Engineer: The target is an HNH domain-containing protein from Clostridium, possibly just one domain of it.
Its sequence: MDEIKLCEICGSNHLIETHHVIKRKQAKYLENCKLNLINLCWDHHKGTYGVHGKYGHALDQKLKADLQRNFETIFGYKEEFTREDIRKHLGISQGDVNKLCRTLKSQGGIFYQEDIIRACMGGKLVIEEGVNNEGYKNQILGC
The starting nanobody: EVQLVESGGGVVQPGGSLRLSCVASRITFRINVMAWYRQTPGNQRDWLATIIFNGNAFYADSVKGRFTVSRDNAKNTVYLQMNSLRPEDTALYYCRDATGKYWGQGTLVTVSS

Co-folded model of the target and the binder:
Amino acid sequence: MDEIKLCEICGSNHLIETHHVIKRKQAKYLENCKLNLINLCWDHHKGTYGVHGKYGHALDQKLKADLQRNFETIFGYKEEFTREDIRKHLGISQGDVNKLCRTLKSQGGIFYQEDIIRACMGGKLVIEEGVNNEGYKNQILGC
Amino acid sequence: EVQLVESGGGVVQPGGSLRLSCVASRITFRINVMAWYRQTPGNQRDWLATIIFNGNAFYADSVKGRFTVSRDNAKNTVYLQMNSLRPEDTALYYCRDATGKYWGQGTLVTVSS
Repeated sequence: MDEIKLCEICGSNHLIETHHVIKRKQAKYLENCKLNLINLCWDHHKGTYGVHGKYGHALDQKLKADLQRNFETIFGYKEEFTREDIRKHLGISQGDVNKLCRTLKSQGGIFYQEDIIRACMGGKLVIEEGVNNEGYKNQILGC
Repeated sequence: EVQLVESGGGVVQPGGSLRLSCVASRITFRINVMAWYRQTPGNQRDWLATIIFNGNAFYADSVKGRFTVSRDNAKNTVYLQMNSLRPEDTALYYCRDATGKYWGQGTLVTVSS
């Protein structure tokens, strides 16, 4: 409740703004997902090396990679989830989870782990250089 | 090199309680998502609980109502409070962040009469 807004990269309190890691137009259902929101100072938001700056690609990719690892932790413990599981785990509204789930195929009200993680990343996974989809699947599923 | 270190394991009688700690080192900003697992000999690791940086938590059915996960962001520490312990809770307990690729030594909990 008494949380002070600081830059989550450097701890500065200078011109803090909330940044959507996955843009709203890529995944509207994440617009209010707190995991997708990060507070950034001017330097890390709009400065030269900030996410919107001239040389911001590296920071942007790091934020996306970190976000994906959080979703992998949240959904990595089993392969199948219900809509209610997804809603509770993401802490999003019923309307938002309905929008998310409309992007997914289901069988009997069951949604699949990799599909959920991909949707949480706006449809595009961050994959390490040199790792194909088979390598990624082995990393997440452990096989 | 980020490292998570588990502690607080021990020997306890059935019905007893233990509190495990998971201390994160080398974190430059907030802790994001952390999870507890356990493993018995000859079995896969079982997920127990996950806690998100805002304090929201969710649990496996096998431990719901008996185990509580909490966090102290100022200390970069996550706790697992285990109550009403049973012999089948005997296991190595691990905490993890998203990297999950390498497991540490864990902390041993033994529940026996």
Where is the site?

Analyst: It spans the target's Cys7–Gly11 loop, Lys34 and Leu35, a helical stretch from Asp66 to Ile74, Tyr77, and Lys88–Gly91. Numbering is sequential along each chain, with no antibody scheme. All structures and binding effects here are computed, not measured.

Engineer: The starting nanobody is our baseline. What does Val33→Ile + Ile52→Phe do?

Analyst: Predicted affinity decreases sharply. Val33, in CDR1, originally sits against target Asn70, Thr73 and Ile74, while Ile52, in CDR2, grazes target Leu35, Ile74 and His89. The mutant has no reliable docking. Crowding is plausible, since both side chains grow.

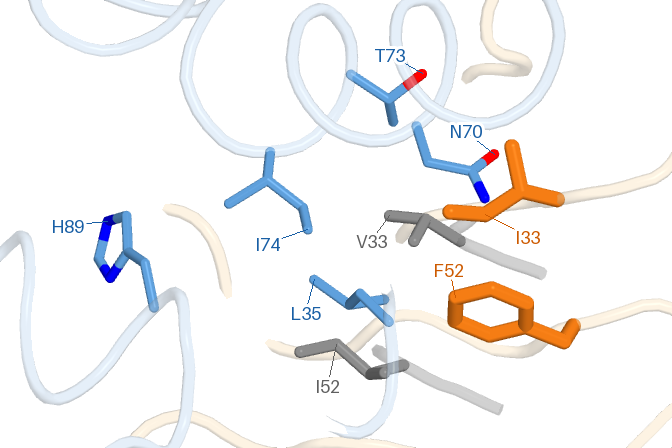
Val33→Ile + Ile52→Phe near target Asn70, Ile74 and His89, with old side chains gray, new ones orange and target residues blue. Here and below, any dashes link polar atoms that lie close in one sampled model; only those that persist from model to model count as bonds in the text.

Engineer: And Val33→Gly + Ile52→Tyr + Phe53→Arg?

Analyst: It is predicted to bind far worse and cannot be placed with confidence. Glycine removes Val33's side chain, tyrosine adds bulk, and arginine puts positive charge where CDR2's Phe53 met target Lys34 and Leu35. Any could contribute.

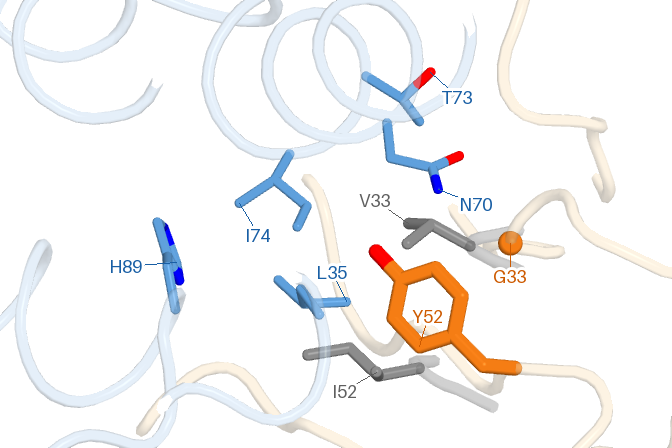
Val33→Gly + Ile52→Tyr near target Leu35, Asn70 and Ile74.

Engineer: What about Phe58→Ser in CDR2?

Analyst: That is predicted to weaken binding greatly. Phenylalanine rests against target His89, whereas the serine mutant finds no dependable orientation. The interface probably needs more nonpolar surface here than serine offers.

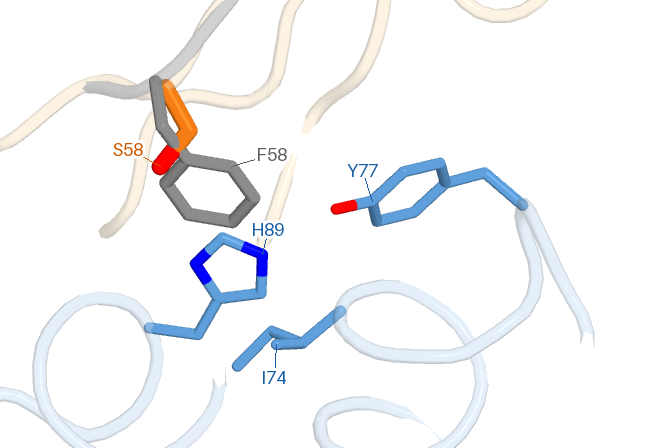
Phe58→Ser laid onto the earlier pose, beside target Ile74, Tyr77 and His89.

Engineer: How does Phe29→Tyr + Phe58→Gln + Asp97→Leu fare?

Analyst: Predicted affinity is lower. CDR1's Tyr29 keeps the contact with target Glu8. Gln58 retains target His89 and hydrogen-bonds to Tyr77, while CDR3's Leu97 loses aspartate's faint contact with target Thr73. The new hydrogen bond apparently does not offset the other changes.

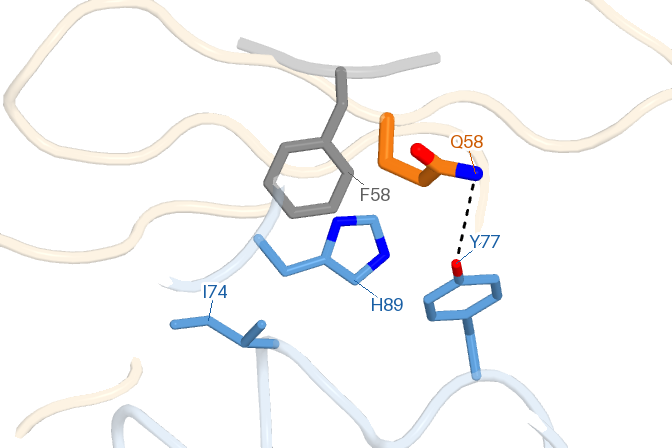
Phe58→Gln beside target Ile74, Tyr77 and His89.

Engineer: And Ile52→Thr?

Analyst: Predicted affinity increases greatly, making this the baseline. Isoleucine brushed target Leu35, Ile74 and His89; threonine brushes only Ile74. Those contacts alone don't explain the gain. A smaller side chain may let its neighbors settle, as Phe58 now reaches target Ile74 and Tyr77 as well as His89.

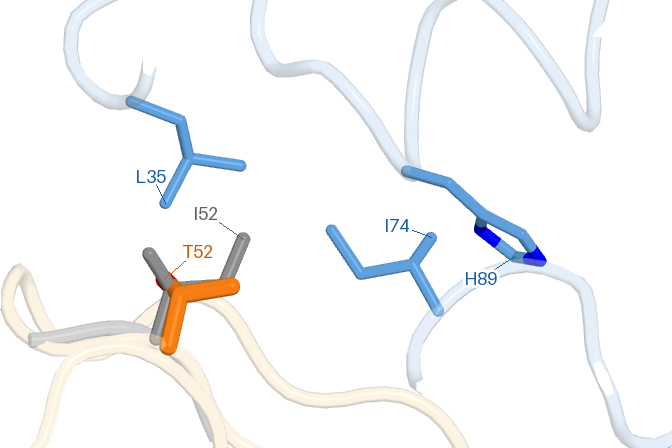
Ile52→Thr near target Leu35, Ile74 and His89.

Engineer: With Thr52 in place, what about Phe29→Tyr + Phe58→Ile?

Analyst: This mutant is predicted to bind much worse. The nanobody reorients, and Ile58 meets target Gly91 instead of Ile74, Tyr77 and His89. Position 29, previously without a stable partner, skims target Lys62, Asp66 and Arg69. Despite new hydrogen bonds elsewhere, binder Arg30 loses its salt bridge to target Glu8, which may be costly.

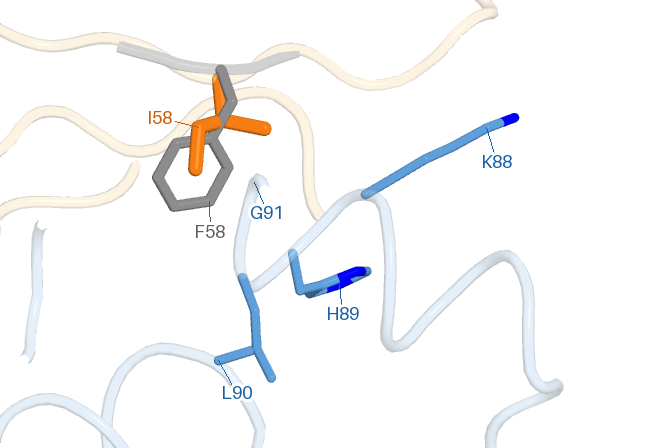
Phe58→Ile near target His89 and Gly91, with the old binder laid onto the new pose.

Engineer: What happens with Thr28→Ile + Gly100→His?

Analyst: Predicted affinity decreases. In CDR1, Ile28 trades a faint touch on target Glu8 for packing against Cys10 and Gly11. In CDR3, position 100 goes from grazing target Arg69 to grazing Lys62 and Asp66, and binder Ala98 moves from target Arg69 to Thr73. No clear cause emerges.

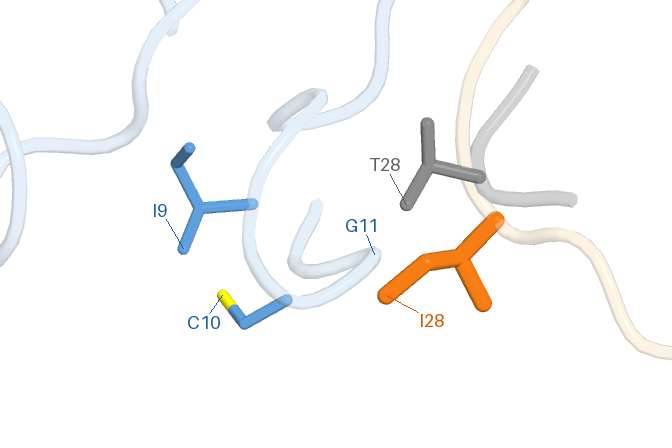
Thr28→Ile near target Ile9, Cys10 and Gly11, with the old binder laid onto the new pose.

Engineer: And Phe29→Met + Phe58→Leu + Arg96→Tyr?

Analyst: Predicted affinity is far lower, and the docking changes. Met29 gains target Glu8 and Ile9, but Leu58 holds only Ile74 and His89, losing Tyr77. CDR3's Tyr96 skims target Arg69 and Thr73, where arginine skimmed Thr73, Gln139 and Gly142. The lost Tyr77 contact is one possible cause.

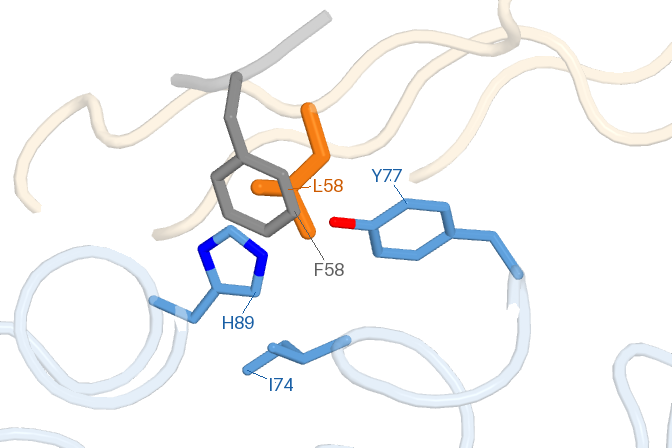
Phe58→Leu beside target Ile74, Tyr77 and His89.

Engineer: What about Thr28→Ile + Thr99→Asn + Lys101→Gly?

Analyst: Together they are predicted to weaken binding. The nanobody sits differently, and Ile28 has no lasting partner. CDR3's Asn99 lies against target Asp66 and Arg69 and hydrogen-bonds to Asn70, where threonine only brushed Arg69. Position 101 has no consistent contact either way, so the loss is hard to trace.

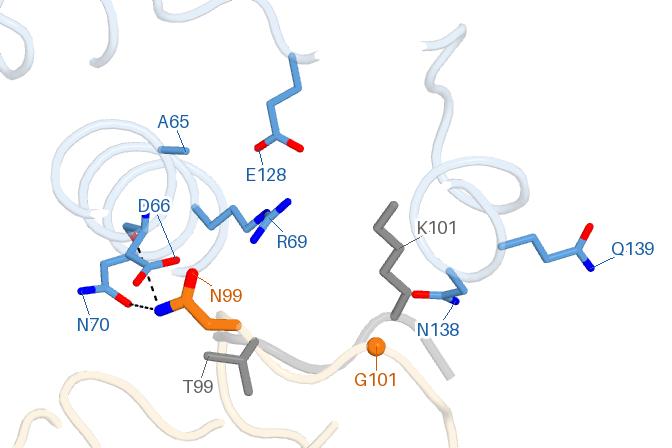
Thr99→Asn + Lys101→Gly near target Asp66, Arg69 and Asn70.

Engineer: What does Phe58→Ile do alone?

Analyst: It is predicted to bind far worse. Isoleucine keeps target His89 but loses Ile74 and Tyr77. In this setting, the shorter, branched side chain apparently cannot span the patch that the ring covers.

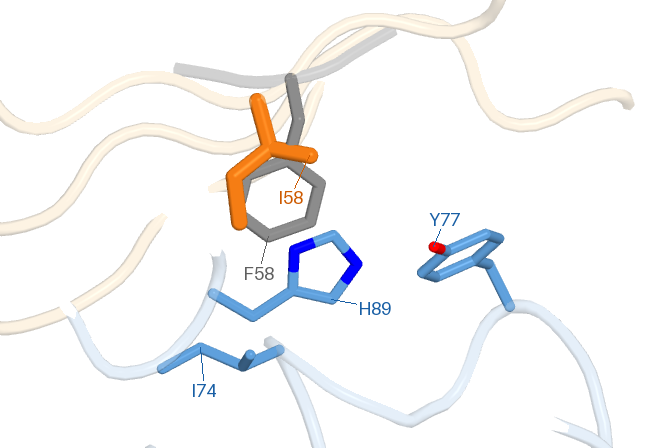
Phe58→Ile beside target Ile74, Tyr77 and His89.

Engineer: And Ala35→Trp + Ala98→His?

Analyst: Predicted affinity drops steeply, with no trustworthy binding arrangement. Binder Ala35 lay just within reach of target Thr73, and Ala98 fitted against Arg69 and Asn70. Two rings replacing methyl groups may be too bulky for this helix face.

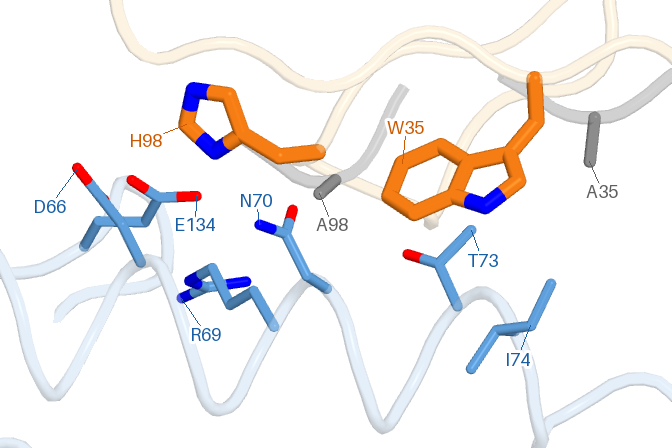
Ala35→Trp + Ala98→His near target Arg69, Asn70 and Thr73.

Engineer: How about Lys101→Gly alone?

Analyst: It is predicted to weaken binding substantially, although neither residue holds a stable target contact. Binder Thr99 gains hydrogen bonds to target Arg69 and Asn70, while Phe53 loses target Leu35 and Ala98 trades Arg69 for Thr73. The effect may be indirect, perhaps through glycine loosening CDR3.

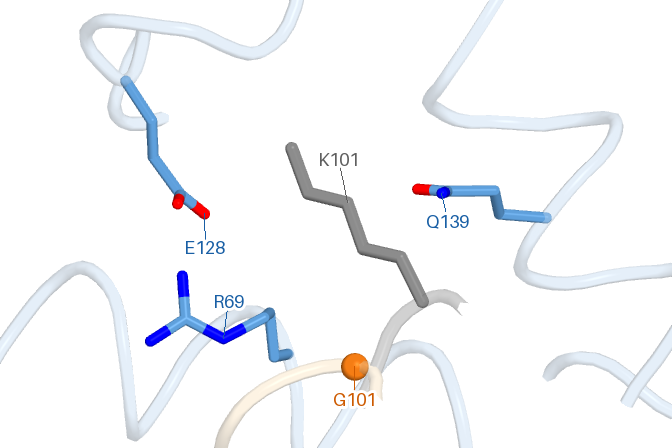
Lys101→Gly near target Arg69, Glu128 and Gln139.

Engineer: What about Phe29→Tyr + Asn32→Leu + Gly100→His?

Analyst: This mutant is predicted to bind better and becomes the baseline. Tyr29 picks up target Glu8. CDR1's Leu32 makes a hydrophobic contact with target Leu35, where asparagine only grazed Asn70, and His100 has no regular partner. Binder Thr28 now hydrogen-bonds to the backbone of target Glu8 and Ile9. A better-seated CDR1 could explain the gain, though no substitution is isolated.

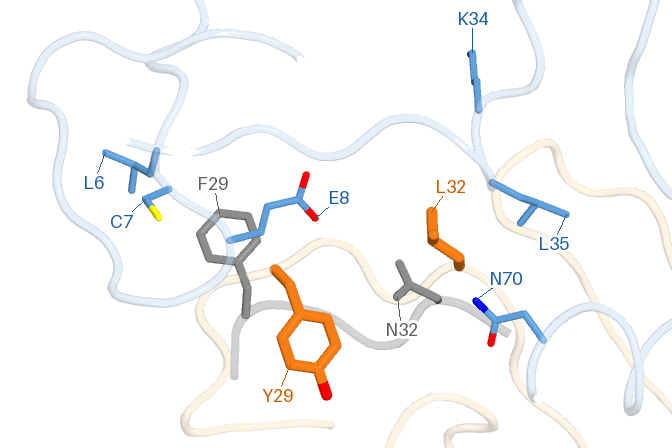
Asn32→Leu + Phe29→Tyr near target Glu8, Leu35 and Asn70.

Engineer: From there, Thr28→Ile + Phe58→Ile?

Analyst: Predicted affinity is lower. Ile28 still touches target Cys10 but, lacking a hydroxyl, gives up the hydrogen bonds to the Glu8 and Ile9 backbone. Ile58 keeps target Tyr77 and His89 but loses Ile74. Either loss could matter.

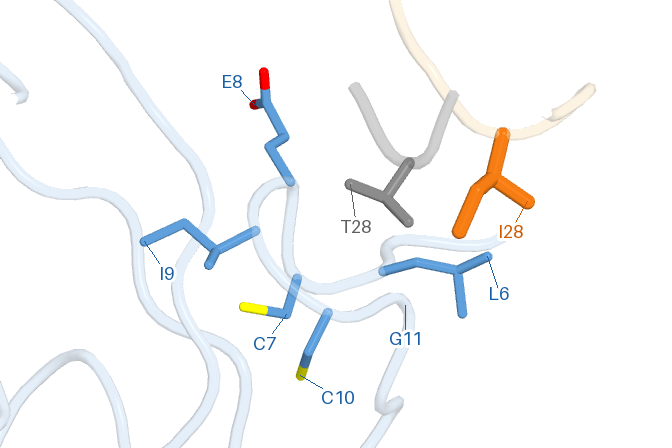
Thr28→Ile beside the target loop from Leu6 to Gly11.

Engineer: And Tyr29→Pro?

Analyst: It is predicted to bind worse. Proline still touches target Glu8, but neighboring Thr28 and Arg30 lose hydrogen bonds to that target loop. Proline's constrained backbone may bend CDR1 out of register.

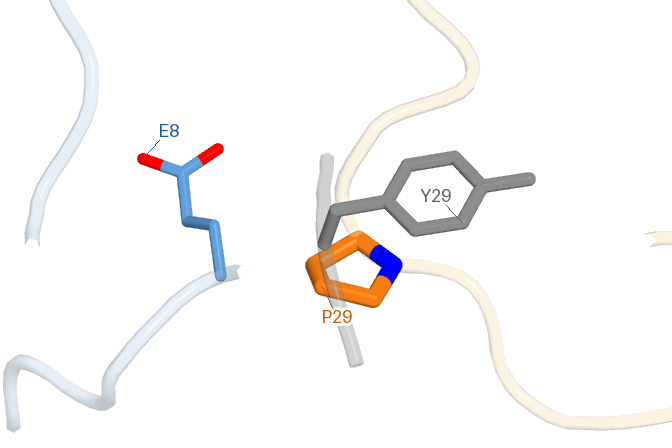
Tyr29→Pro beside target Glu8.

Engineer: What does Phe53→Ile do?

Analyst: Predicted affinity is essentially unchanged, so the baseline stays. Isoleucine leans against target Lys34 as phenylalanine did, suggesting that an aromatic ring is unnecessary. Elsewhere, binder Ala98 gains target Asn70, while Thr28 loses its hydrogen bonds to the Glu8 loop.

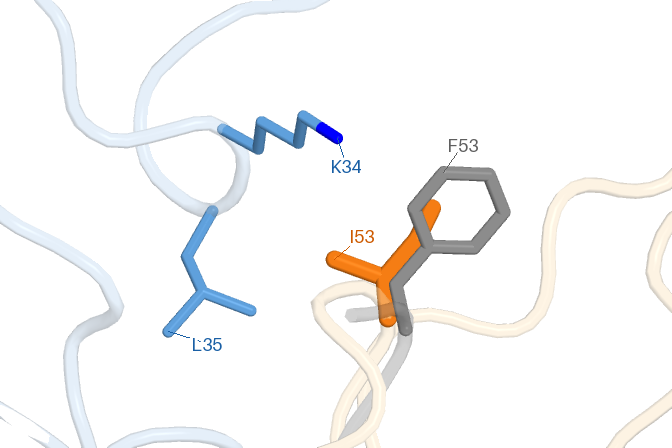
Phe53→Ile near target Lys34 and Leu35.

Engineer: And Phe53→Ile + Phe58→Ile?

Analyst: The pair is predicted to strengthen binding and becomes the baseline. Ile53 keeps target Lys34, and Ile58 now covers Ile74, Tyr77 and His89 together. Binder Asn54 gains target Gly91, although Asn56 loses a hydrogen bond to target Lys88 and Lys101 a salt bridge to target Glu128. Earlier Ile58 mutants fared worse and Ile53 alone was neutral, so the benefit seems to depend on context, perhaps on how CDR2 seats.

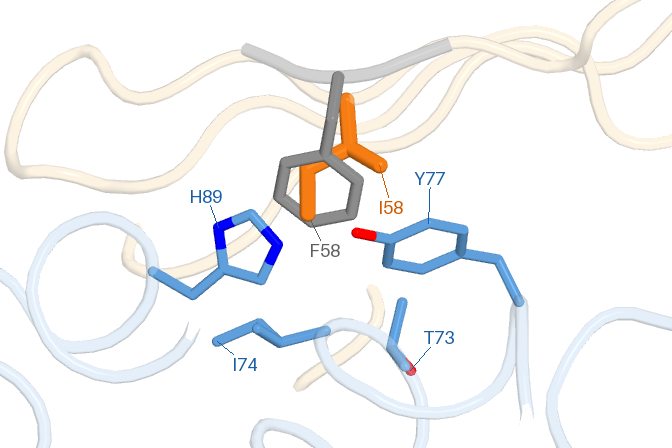
Phe58→Ile beside target Thr73, Ile74, Tyr77 and His89.

Engineer: Which design is best overall?

Analyst: This baseline, carrying Phe29→Tyr + Asn32→Leu + Ile52→Thr + Phe53→Ile + Phe58→Ile + Gly100→His. It is predicted to bind far better than the start, with a confidently modelled interface.
Its sequence: EVQLVESGGGVVQPGGSLRLSCVASRITYRILVMAWYRQTPGNQRDWLATITINGNAIYADSVKGRFTVSRDNAKNTVYLQMNSLRPEDTALYYCRDATHKYWGQGTLVTVSS

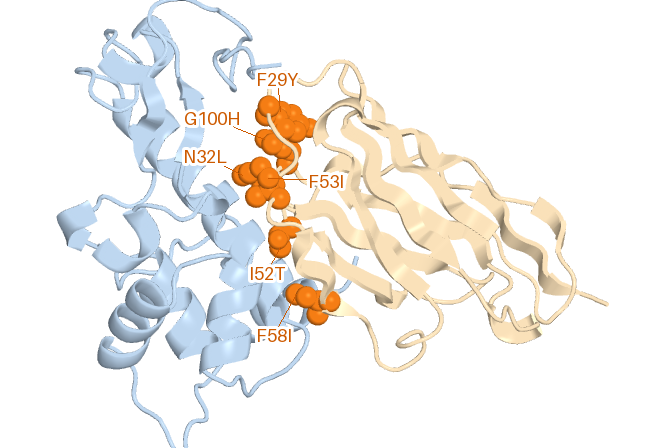
The final complex, with the target pale blue, the binder pale orange and side chains that differ from the start as orange spheres.

Engineer: So what does this target want from a binder?

Analyst: The predictions favor a hydrophobic residue at binder position 58 that covers target Ile74, Tyr77 and His89 together: phenylalanine, or isoleucine in the right surroundings. Framework Trp47 also rests against Tyr77. Position 52 favors small threonine beside target Ile74, the clearest single gain, while position 53 accepts phenylalanine or isoleucine against target Lys34.

At the target's Glu8 loop, the favored design uses Thr28 for backbone hydrogen bonding, Tyr29 for packing and Arg30 for a salt bridge. Along the target helix from Asp66 to Ile74, it keeps compact Val33 and Ala98, with Thr99 supplying hydrogen bonds.

The predictions argue against serine at binder position 58, proline at 29 and glycine at 101. Added bulk at 33, 35, 52 or 98, and isoleucine at 28, also look unfavorable, though those appear only in combinations.